# Antibody substitutions against the GemA/Gp16 family phage protein from Edwardsiella tarda

Target: MRSNAIKLIHVARRTLGLDDETYRAMLATVIPGKSSCRDMSLQELKKVINALEDKGFIVKAAKRPRRMTS

Starting Fv (heavy and light residues are prefixed H: and L:, target residues are unprefixed, and each chain is numbered sequentially): VH: QVQLKQSGPGLVQPSQSLSITCTVSGFSLTSYEVHWVRQSPGKGLEWLGVIAIGGTTEYNTPFTSRLSINKDNSKSQVFFKMNSLQSNDTAIYYCARRSGEDDGGLDYWGQGTLVTVSA VL: DILLTQSPVILSVSPGERVSFSCRASQSVLDILHWYQQRTNGSPRLLIKYATQSVSGIPSRFSGSGSGTDFTLSINSVESEDIADYYCQQTLDYPYTFGAGTKLELK

Co-folded model of the target and the binder:
């Protein structure tokens, strides 16, 4: 669900310690023209999650493979 | 300095519409989203919805059929419209800026608009 | 909806005392919980963000602790200007929700 993706991105941002400017710039780099998760589709949000994982964010959910569907 | 100033007289007849304009200064609506919250004796503080930087809106479920939030970035204005008001909609209505994070707190609030729905 | 339960409803204290406000969430909100102060006739004012983080312009006597479901706001030495209502808010999941508040008053 889209809301779960947004929650995960917010957790990742805080875990990685990204300040507001760095976070917004990362979003706009990953999804050109958008700097807010609320304006993104589910597919766009998945790209942002992948980018956050590339920066070292590790999803702590119980039993799901990372990037298995991408 | 960051400010959110709200317009609108607060007396509304039953079944009529409420319109509030939130005029912001000290920040850009292209960089910050604006939330709407109301406060009533019966339900306390109640989140109503948000308009995101790019214009996407999210509304609290009970209000989806009668709430509309729009904005004009060039005028620094956010427009709140709620239809079909009844007496239990009597409340103080606030616009508020969320801090830069998408899940952040509301760091600046408007002065509030007292809305009384007459019986 | 995530329910936030604040207790007690009213805290009565003398100036200089330490006071703590409780907020309990019906499910984990991680650290995505914020605290607000509202003085009579005023708008809410953000005091603490993300459960524990300071906010610029807020006196250092305010602090927050907790994560998951159990959160505390503390004032280490109450001043008369702290007389207000205090609210917690979660922004983890829609709809964003607030607690019903705790009133701080002087004895």
């Amino acid at each position: 669900m889209r809301s779960n993706a947004i929650k995960l991105i917010h957790v990742a941002r805080r875990t990685l310690g990204l300040d507001d400017e760095t976070y917004r710039a990362m979003l706009a780099t990953v999804i050109p023209g958008k700097s807010s998760c609320r304006d993104m589709s589910l597919q766009e949000l998945k790209k942002v999650i992948n980018a956050l994982e590339d920066k070292g964010f590790i999803v702590k959910a119980a039993k799901r493979p990372r990037r298995m569907t991408s | 300095q960051v400010q959110l100033k709200q317009s609108g007289p607060g007396l509304v007849q039953p079944s009529q519409s409420l319109s509030i304009t939130c005029t912001v200064s000290g920040f850009s609506l292209t960089s910050y989203e604006v939330h709407w919250v109301r406060q009533s004796p019966g339900k306390g503080l109640e989140w109503l919805g948000v308009i995101a930087i790019g214009g996407t809106t999210e509304y609290n479920t009970p209000f989806t059929s009668r709430l509309s939030i729009n904005k004009d970035n060039s005028k620094s204005q956010v427009f709140f419209k709620m239809n079909s008001l009844q007496s239990n909609d009597t409340a103080i209505y606030y616009c508020a800026r969320r801090s830069g994070e998408d899940d952040g707190g509301l760091d600046y609030w408007g002065q509030g608009t007292l809305v009384t729905v007459s019986a | 909806d995530i329910l936030l339960t604040q207790s007690p409803v009213i805290l009565s204290v003398s100036p200089g005392e330490r006071v703590s406000f409780s907020c309990r969430a019906s499910q984990s909100v991680l650290d995505i919980l914020h605290w607000y102060q509202q003085r009579t006739n005023g708008s809410p004012r953000l005091l603490i963000k993300y459960a524990t983080q300071s906010v610029s312009g807020i006196p250092s006597r305010f602090s927050g602790s907790g994560s998951g479901t159990d959160f505390t706001l503390s004032i280490n030495s109450v001043e008369s200007e702290d007389i207000a209502d205090y609210y917690c808010q979660q922004t983890l999941d829609y709809p964003y929700t607030f607690g019903a508040g705790t009133k701080l008053e002087l004895k």

All structures and binding effects described here come from computation, not from experiment.

## Step 1: H:T56D + H:G100K + L:L30V

Predicted affinity is essentially unchanged. These substitutions add an acid to CDR-H2, add a base to CDR-H3 and shorten a hydrophobic side chain in CDR-L1. Neither the starting Fv nor the variant docks convincingly, so there are no contacts to compare. The starting Fv remains the current lead.

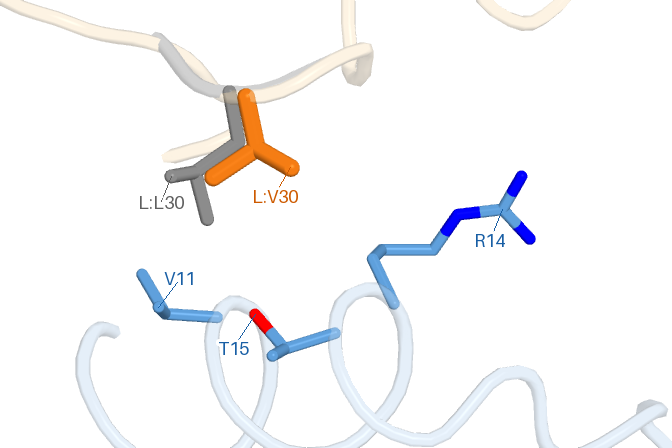
L:L30V near V11, R14 and T15, with the old binder overlaid on the new pose (old side chain gray, new orange, target blue). Only one of the repeated predictions is pictured each time, with dashes for its possible hydrogen bonds; the text follows the consensus of the predictions, so the two can differ.

## Step 2: H:E33F + H:E101Y + L:L92A

The result is a predicted loss. Aromatic rings replace acids in CDR-H1 and CDR-H3, while CDR-L3 gives up a leucine. The binding mode is still uncertain, so contacts cannot explain the decline. The variant is dropped.

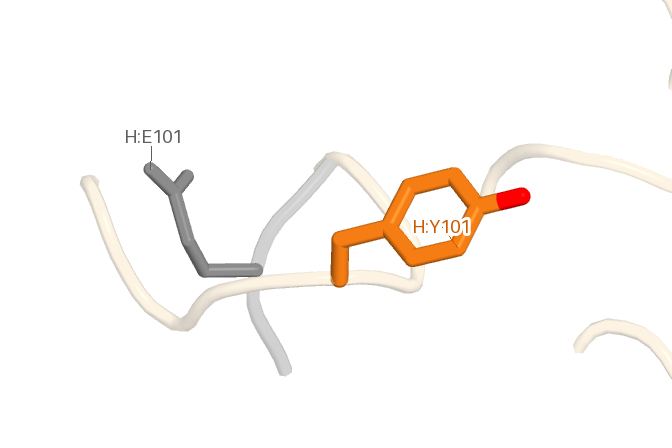
H:E101Y, with the old binder overlaid on the new pose and no target residue near enough to draw.

## Step 3: H:G54L + H:E101S + L:Y50S

The modelled interface improves greatly, and a well-defined binding mode appears. In CDR-H2, H:L54 rests against K34 and D39 in a target loop, with its backbone hydrogen-bonded to D39. In CDR-H3, H:S101 lies against Y23 and R24, and its backbone hydrogen-bonds to R13 and D20. L:S50, in CDR-L2, only grazes R14.

A small, neutral serine plausibly fits this helical site better than a glutamate, which D20 could repel, but the three effects cannot be separated. This variant becomes the current lead.

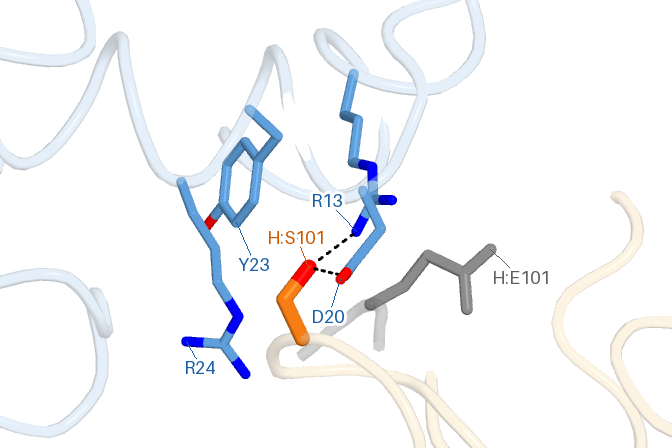
H:E101S with R13, D20, Y23 and R24.

## Step 4: H:R98E + H:D103H + L:L92W

The modelled interaction stays about as strong. In CDR-H3, H:R98E turns a like-charge approach to R38 into a salt bridge, while H:D103H keeps contact with H10 but forfeits salt bridges to R13 and R14. The larger L:W92 reaches H10 as well as K7. Elsewhere, H:D102 loses packing against Y23 and S36. Gains and losses may cancel, and the current lead stays.

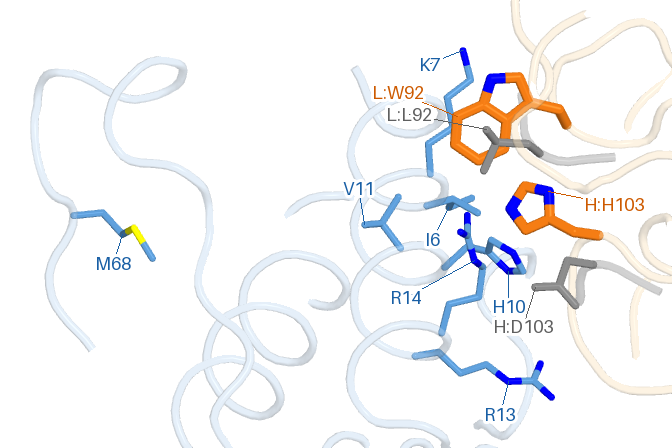
H:D103H + L:L92W among I6, K7, H10, V11, R13 and R14.

## Step 5: H:V50P + H:D102E + L:D31R

Predicted affinity is far lower, and the Fv no longer docks reliably. In the current lead, H:V50 of CDR-H2 contacts R38, and L:D31 of CDR-L1 forms a salt bridge with R14. H:D102 of CDR-H3 nestles against Y23, S36 and C37, hydrogen-bonding to Y23, S36 and the target backbone at C37 and R38.

Proline could distort its strand, glutamate could overreach the aspartate's partners, and arginine could repel R14. Any of these might be responsible, and none is kept.

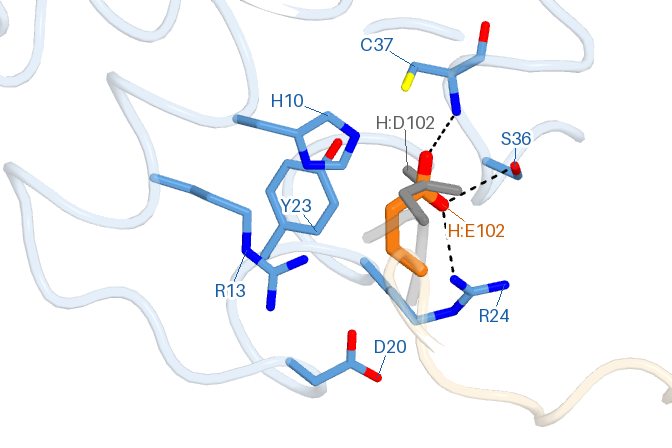
H:D102E with H10, R13, Y23, S36 and C37.

## Step 6: H:I53L + L:I32L + L:L92F

These substitutions are expected to reduce affinity. H:L53 in CDR-H2 keeps the backbone hydrogen bond to D39 and adds contact with S36. L:L32 in CDR-L1 touches H10 as well as R14, and L:F92 meets K7 as the leucine did. The contacts do not explain the loss, and the current lead is retained.

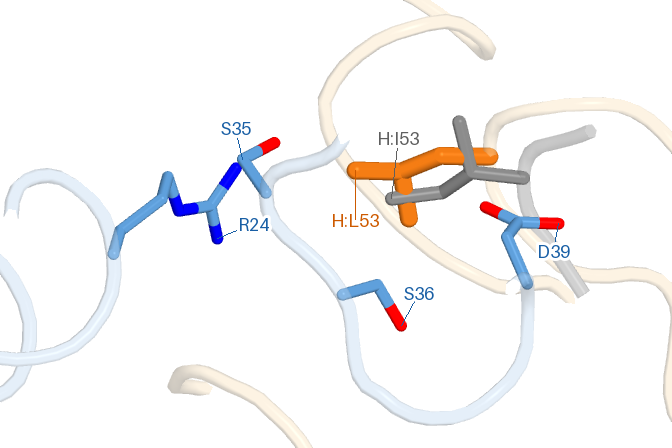
H:I53L beside R24, S35, S36 and D39.

## Step 7: H:A52K + L:S28L

The modelled interface deteriorates sharply. H:A52 of CDR-H2 sits against R38. Lysine preserves that contact and hydrogen-bonds to the R38 backbone, but brings positive charge close to R2. Meanwhile, H:E33 and H:V50 lose their hold on R38.

Position L:28 in CDR-L1 makes no lasting contact with either side chain, so crowding and repulsion from the lysine are the likelier causes. Both substitutions are discarded.

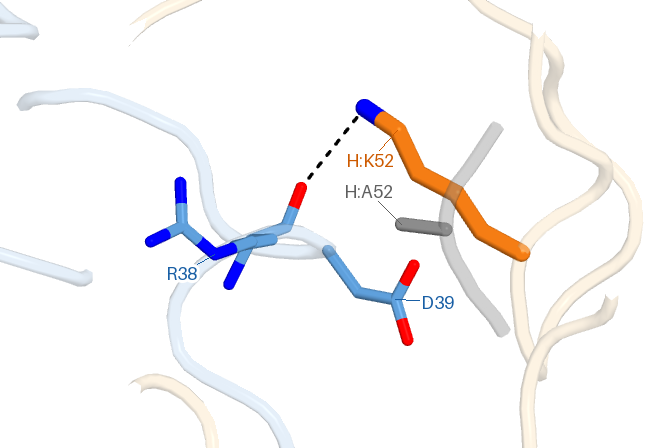
H:A52K beside R38 and D39.

## Step 8: H:E33D + H:D103N

A large predicted loss follows. The shorter H:D33 only brushes S36 and R38, losing the glutamate's salt bridge to R38, and H:V50 also parts from that arginine. Neutral H:N103 still meets H10 but cannot form salt bridges with R13 and R14.

Step 4 tolerates neutralizing H:D103 while adding a bridge to R38. Here both basic patches lose partners without compensation, which may explain the difference. The current lead stands.

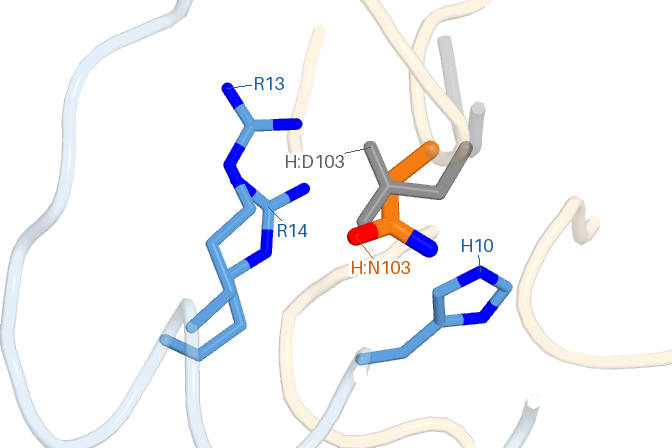
H:D103N with H10, R13 and R14.

## Step 9: H:A52S + H:I53Y + H:L54H

The modelled interaction gets much weaker. Within CDR-H2, H:S52 trades contact with R38 for a hydrogen bond to D39. H:Y53 lies against S36 and bonds to the S35 backbone, while H:H54 bonds to the G33 backbone and still touches D39.

However, the backbone hydrogen bonds from H:53 and H:54 to D39 disappear, as do the K34 contact and the R38 contacts of H:E33 and H:V50. The new polar bonds apparently cannot replace the original fit, and the variant is set aside.

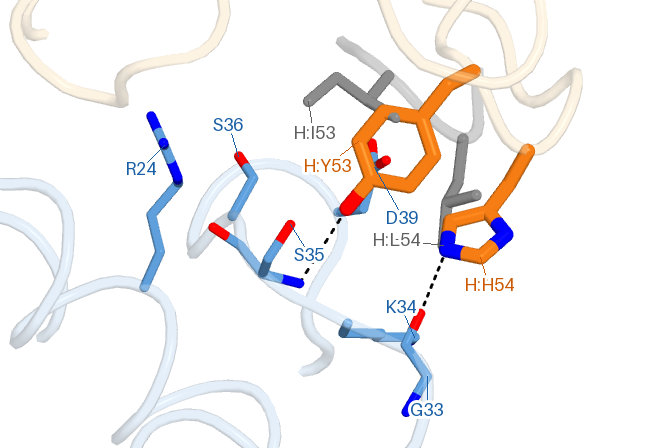
H:I53Y + H:L54H along G33, K34, S35, S36 and D39.

## Step 10: H:L54M + H:D102N

Predicted affinity falls steeply, leaving no dependable binding mode. Methionine is more flexible than the leucine that lies against K34 and D39. Asparagine matches aspartate in size, but removes the charge and swaps a hydrogen-bond acceptor for a donor, which could disrupt the network at Y23, S36 and C37. Neither effect is isolated, and neither substitution is kept.

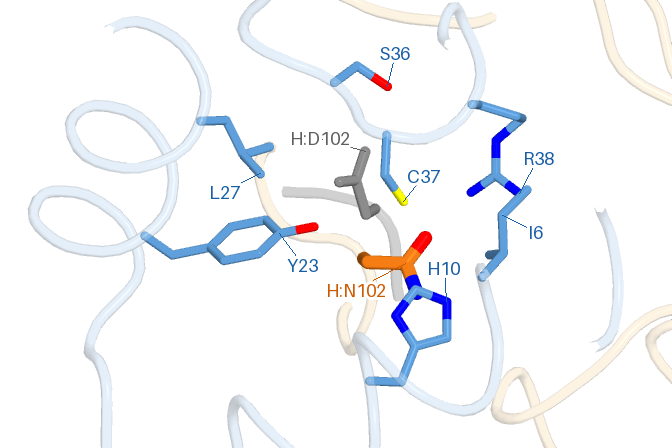
H:D102N overlaid on the earlier design's pose, near Y23, S36, C37 and R38.

## Step 11: H:L54Y + H:D103R + L:T91Y

This combination is expected to reduce affinity drastically, and docking again becomes uncertain. Arginine replaces the acid that pairs with R13 and R14, making repulsion plausible. The tyrosines add bulk where H:L54 meets K34 and D39, and where L:T91 of CDR-L3 skims H10. The current lead is unchanged.

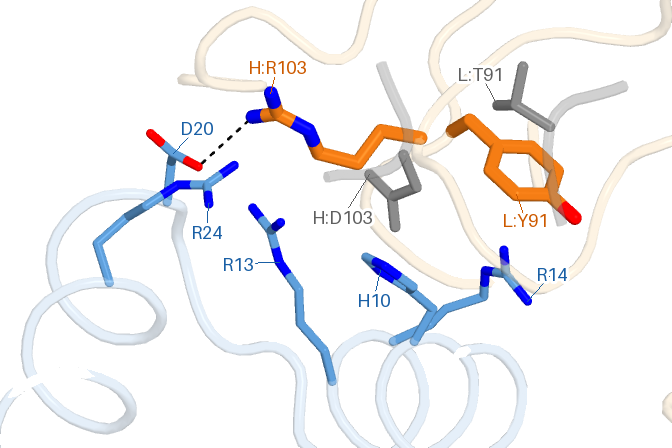
H:D103R + L:T91Y with H10, R13, R14, D20 and R24.

## Step 12: H:V50L + L:Y94D + L:Y96N

The outcome is a predicted gain. H:L50 maintains the contact with R38. In CDR-L3, both tyrosines give up hydrogen bonds to R38: L:D94 forms a salt bridge instead, and L:N96 has no persistent partner. H:E33 loses its bridge to R38, while H:D102 loses its backbone bond to R38 and gains a bridge to R24.

R38 thus changes acidic partners, suggesting that H:E33 need not supply the charge if another residue does. All three substitutions enter the current lead.

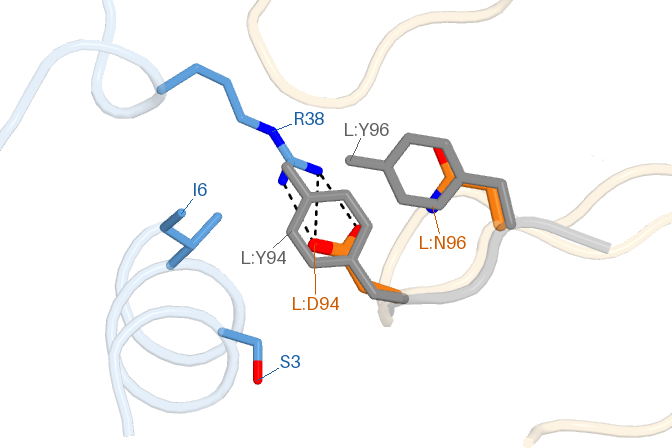
L:Y94D + L:Y96N with S3, I6 and R38.

## Step 13: H:G55D + H:D102I

The modelled interface deteriorates severely, and no clear binding mode survives. H:G55 of CDR-H2 lightly touches D39, so an aspartate there risks repulsion. Isoleucine cannot reproduce the hydrogen bonds of H:D102 to Y23, S36 and C37, or its bridge to R24. Either could be the cause, and both are discarded.

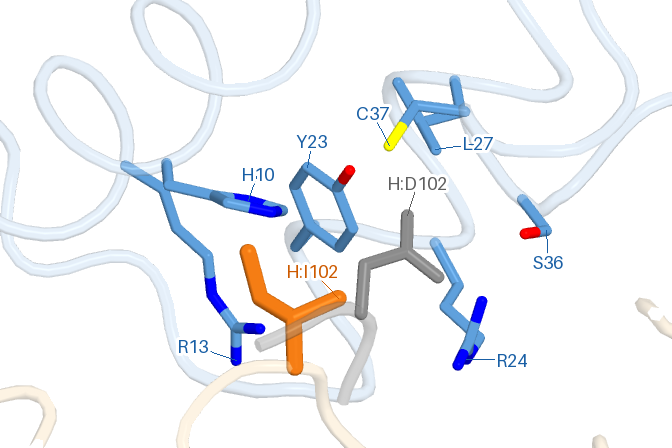
H:D102I overlaid on the earlier design's pose, near Y23, R24, S36 and C37.

## Step 14: H:S31P + L:N96L

Predicted affinity is higher. Position H:31 in CDR-H1 stays clear of the target, and L:L96 makes only glancing contact with R38. Elsewhere, H:S101 gains packing against D20 and Y23, and L:D31 against R14.

The benefit may be indirect, with proline stiffening its loop or leucine filling space near R38, but the contacts leave this open. The pair joins the current lead.

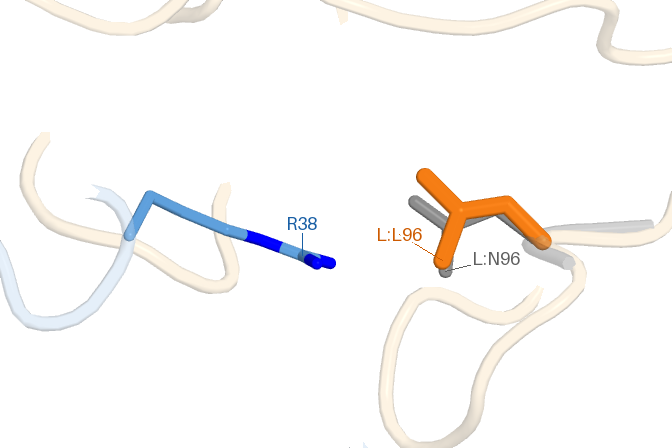
L:N96L next to R38.

## Step 15: H:A52N + H:D102M + L:D31S

The modelled interaction weakens greatly, and the Fv has no reliable placement. Asparagine adds polar bulk where H:A52 meets R38, methionine lacks the carboxylate that bonds to Y23, S36 and C37, and serine removes a salt bridge to R14. Their shares of the loss are unknown, and the current lead stays.

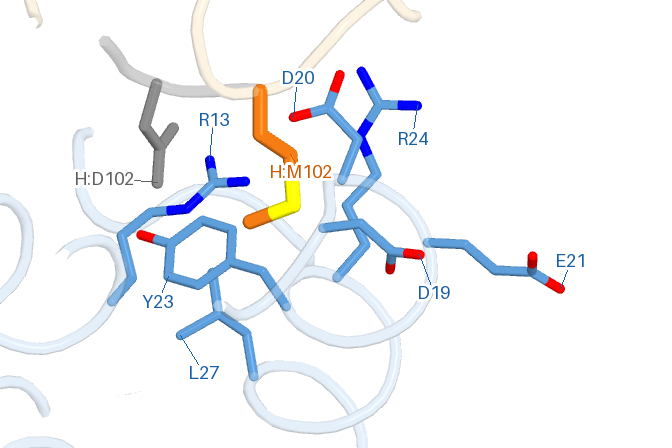
H:D102M overlaid on the earlier design's pose, near R13, D20, Y23 and R24.

## The resulting design

The best design is the lead from step 14, with far higher predicted affinity than the start and a confidently modelled interface. It carries H:S31P + H:V50L + H:G54L + H:E101S + L:Y50S + L:Y94D + L:Y96L.

Final Fv: VH: QVQLKQSGPGLVQPSQSLSITCTVSGFSLTPYEVHWVRQSPGKGLEWLGLIAILGTTEYNTPFTSRLSINKDNSKSQVFFKMNSLQSNDTAIYYCARRSGSDDGGLDYWGQGTLVTVSA VL: DILLTQSPVILSVSPGERVSFSCRASQSVLDILHWYQQRTNGSPRLLIKSATQSVSGIPSRFSGSGSGTDFTLSINSVESEDIADYYCQQTLDDPLTFGAGTKLELK

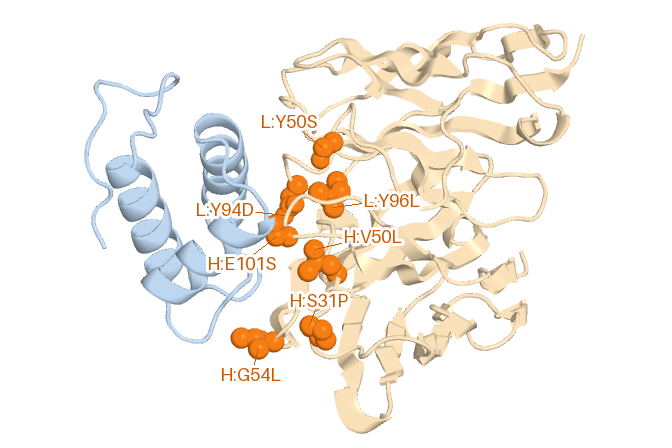
The whole final complex, with the target pale blue, the binder pale orange and side chains that differ from the start as orange spheres.

## What this target wants

The predictions favor acids facing the target's basic residues: H:D103 at R13 and R14, L:D31 at R14, L:D93 at K7, L:D94 at R38 and H:E58 at R2. In CDR-H3, they favor a small, polar H:S101 among R13, D20, Y23 and R24, next to H:D102 hydrogen-bonding to Y23, S36 and C37. Every variant replacing H:D102 loses its defined binding mode, although each also carries other substitutions.

Aliphatic side chains supply much of the modelled packing: H:L50 and the small H:A52 at R38, H:I53 at S36, H:L54 at K34 and D39, and L:L30, L:I32 and L:L92 along K7, H10, V11 and R14. D39 takes hydrogen bonds from the CDR-H2 backbone and H:T56.

The predictions disfavor new positive charge near R2, R13 or R14, removing salt bridges without compensation, and bulkier or more polar residues at H:52 to H:55. These preferences are inferred from combined substitutions, none of which is tested alone.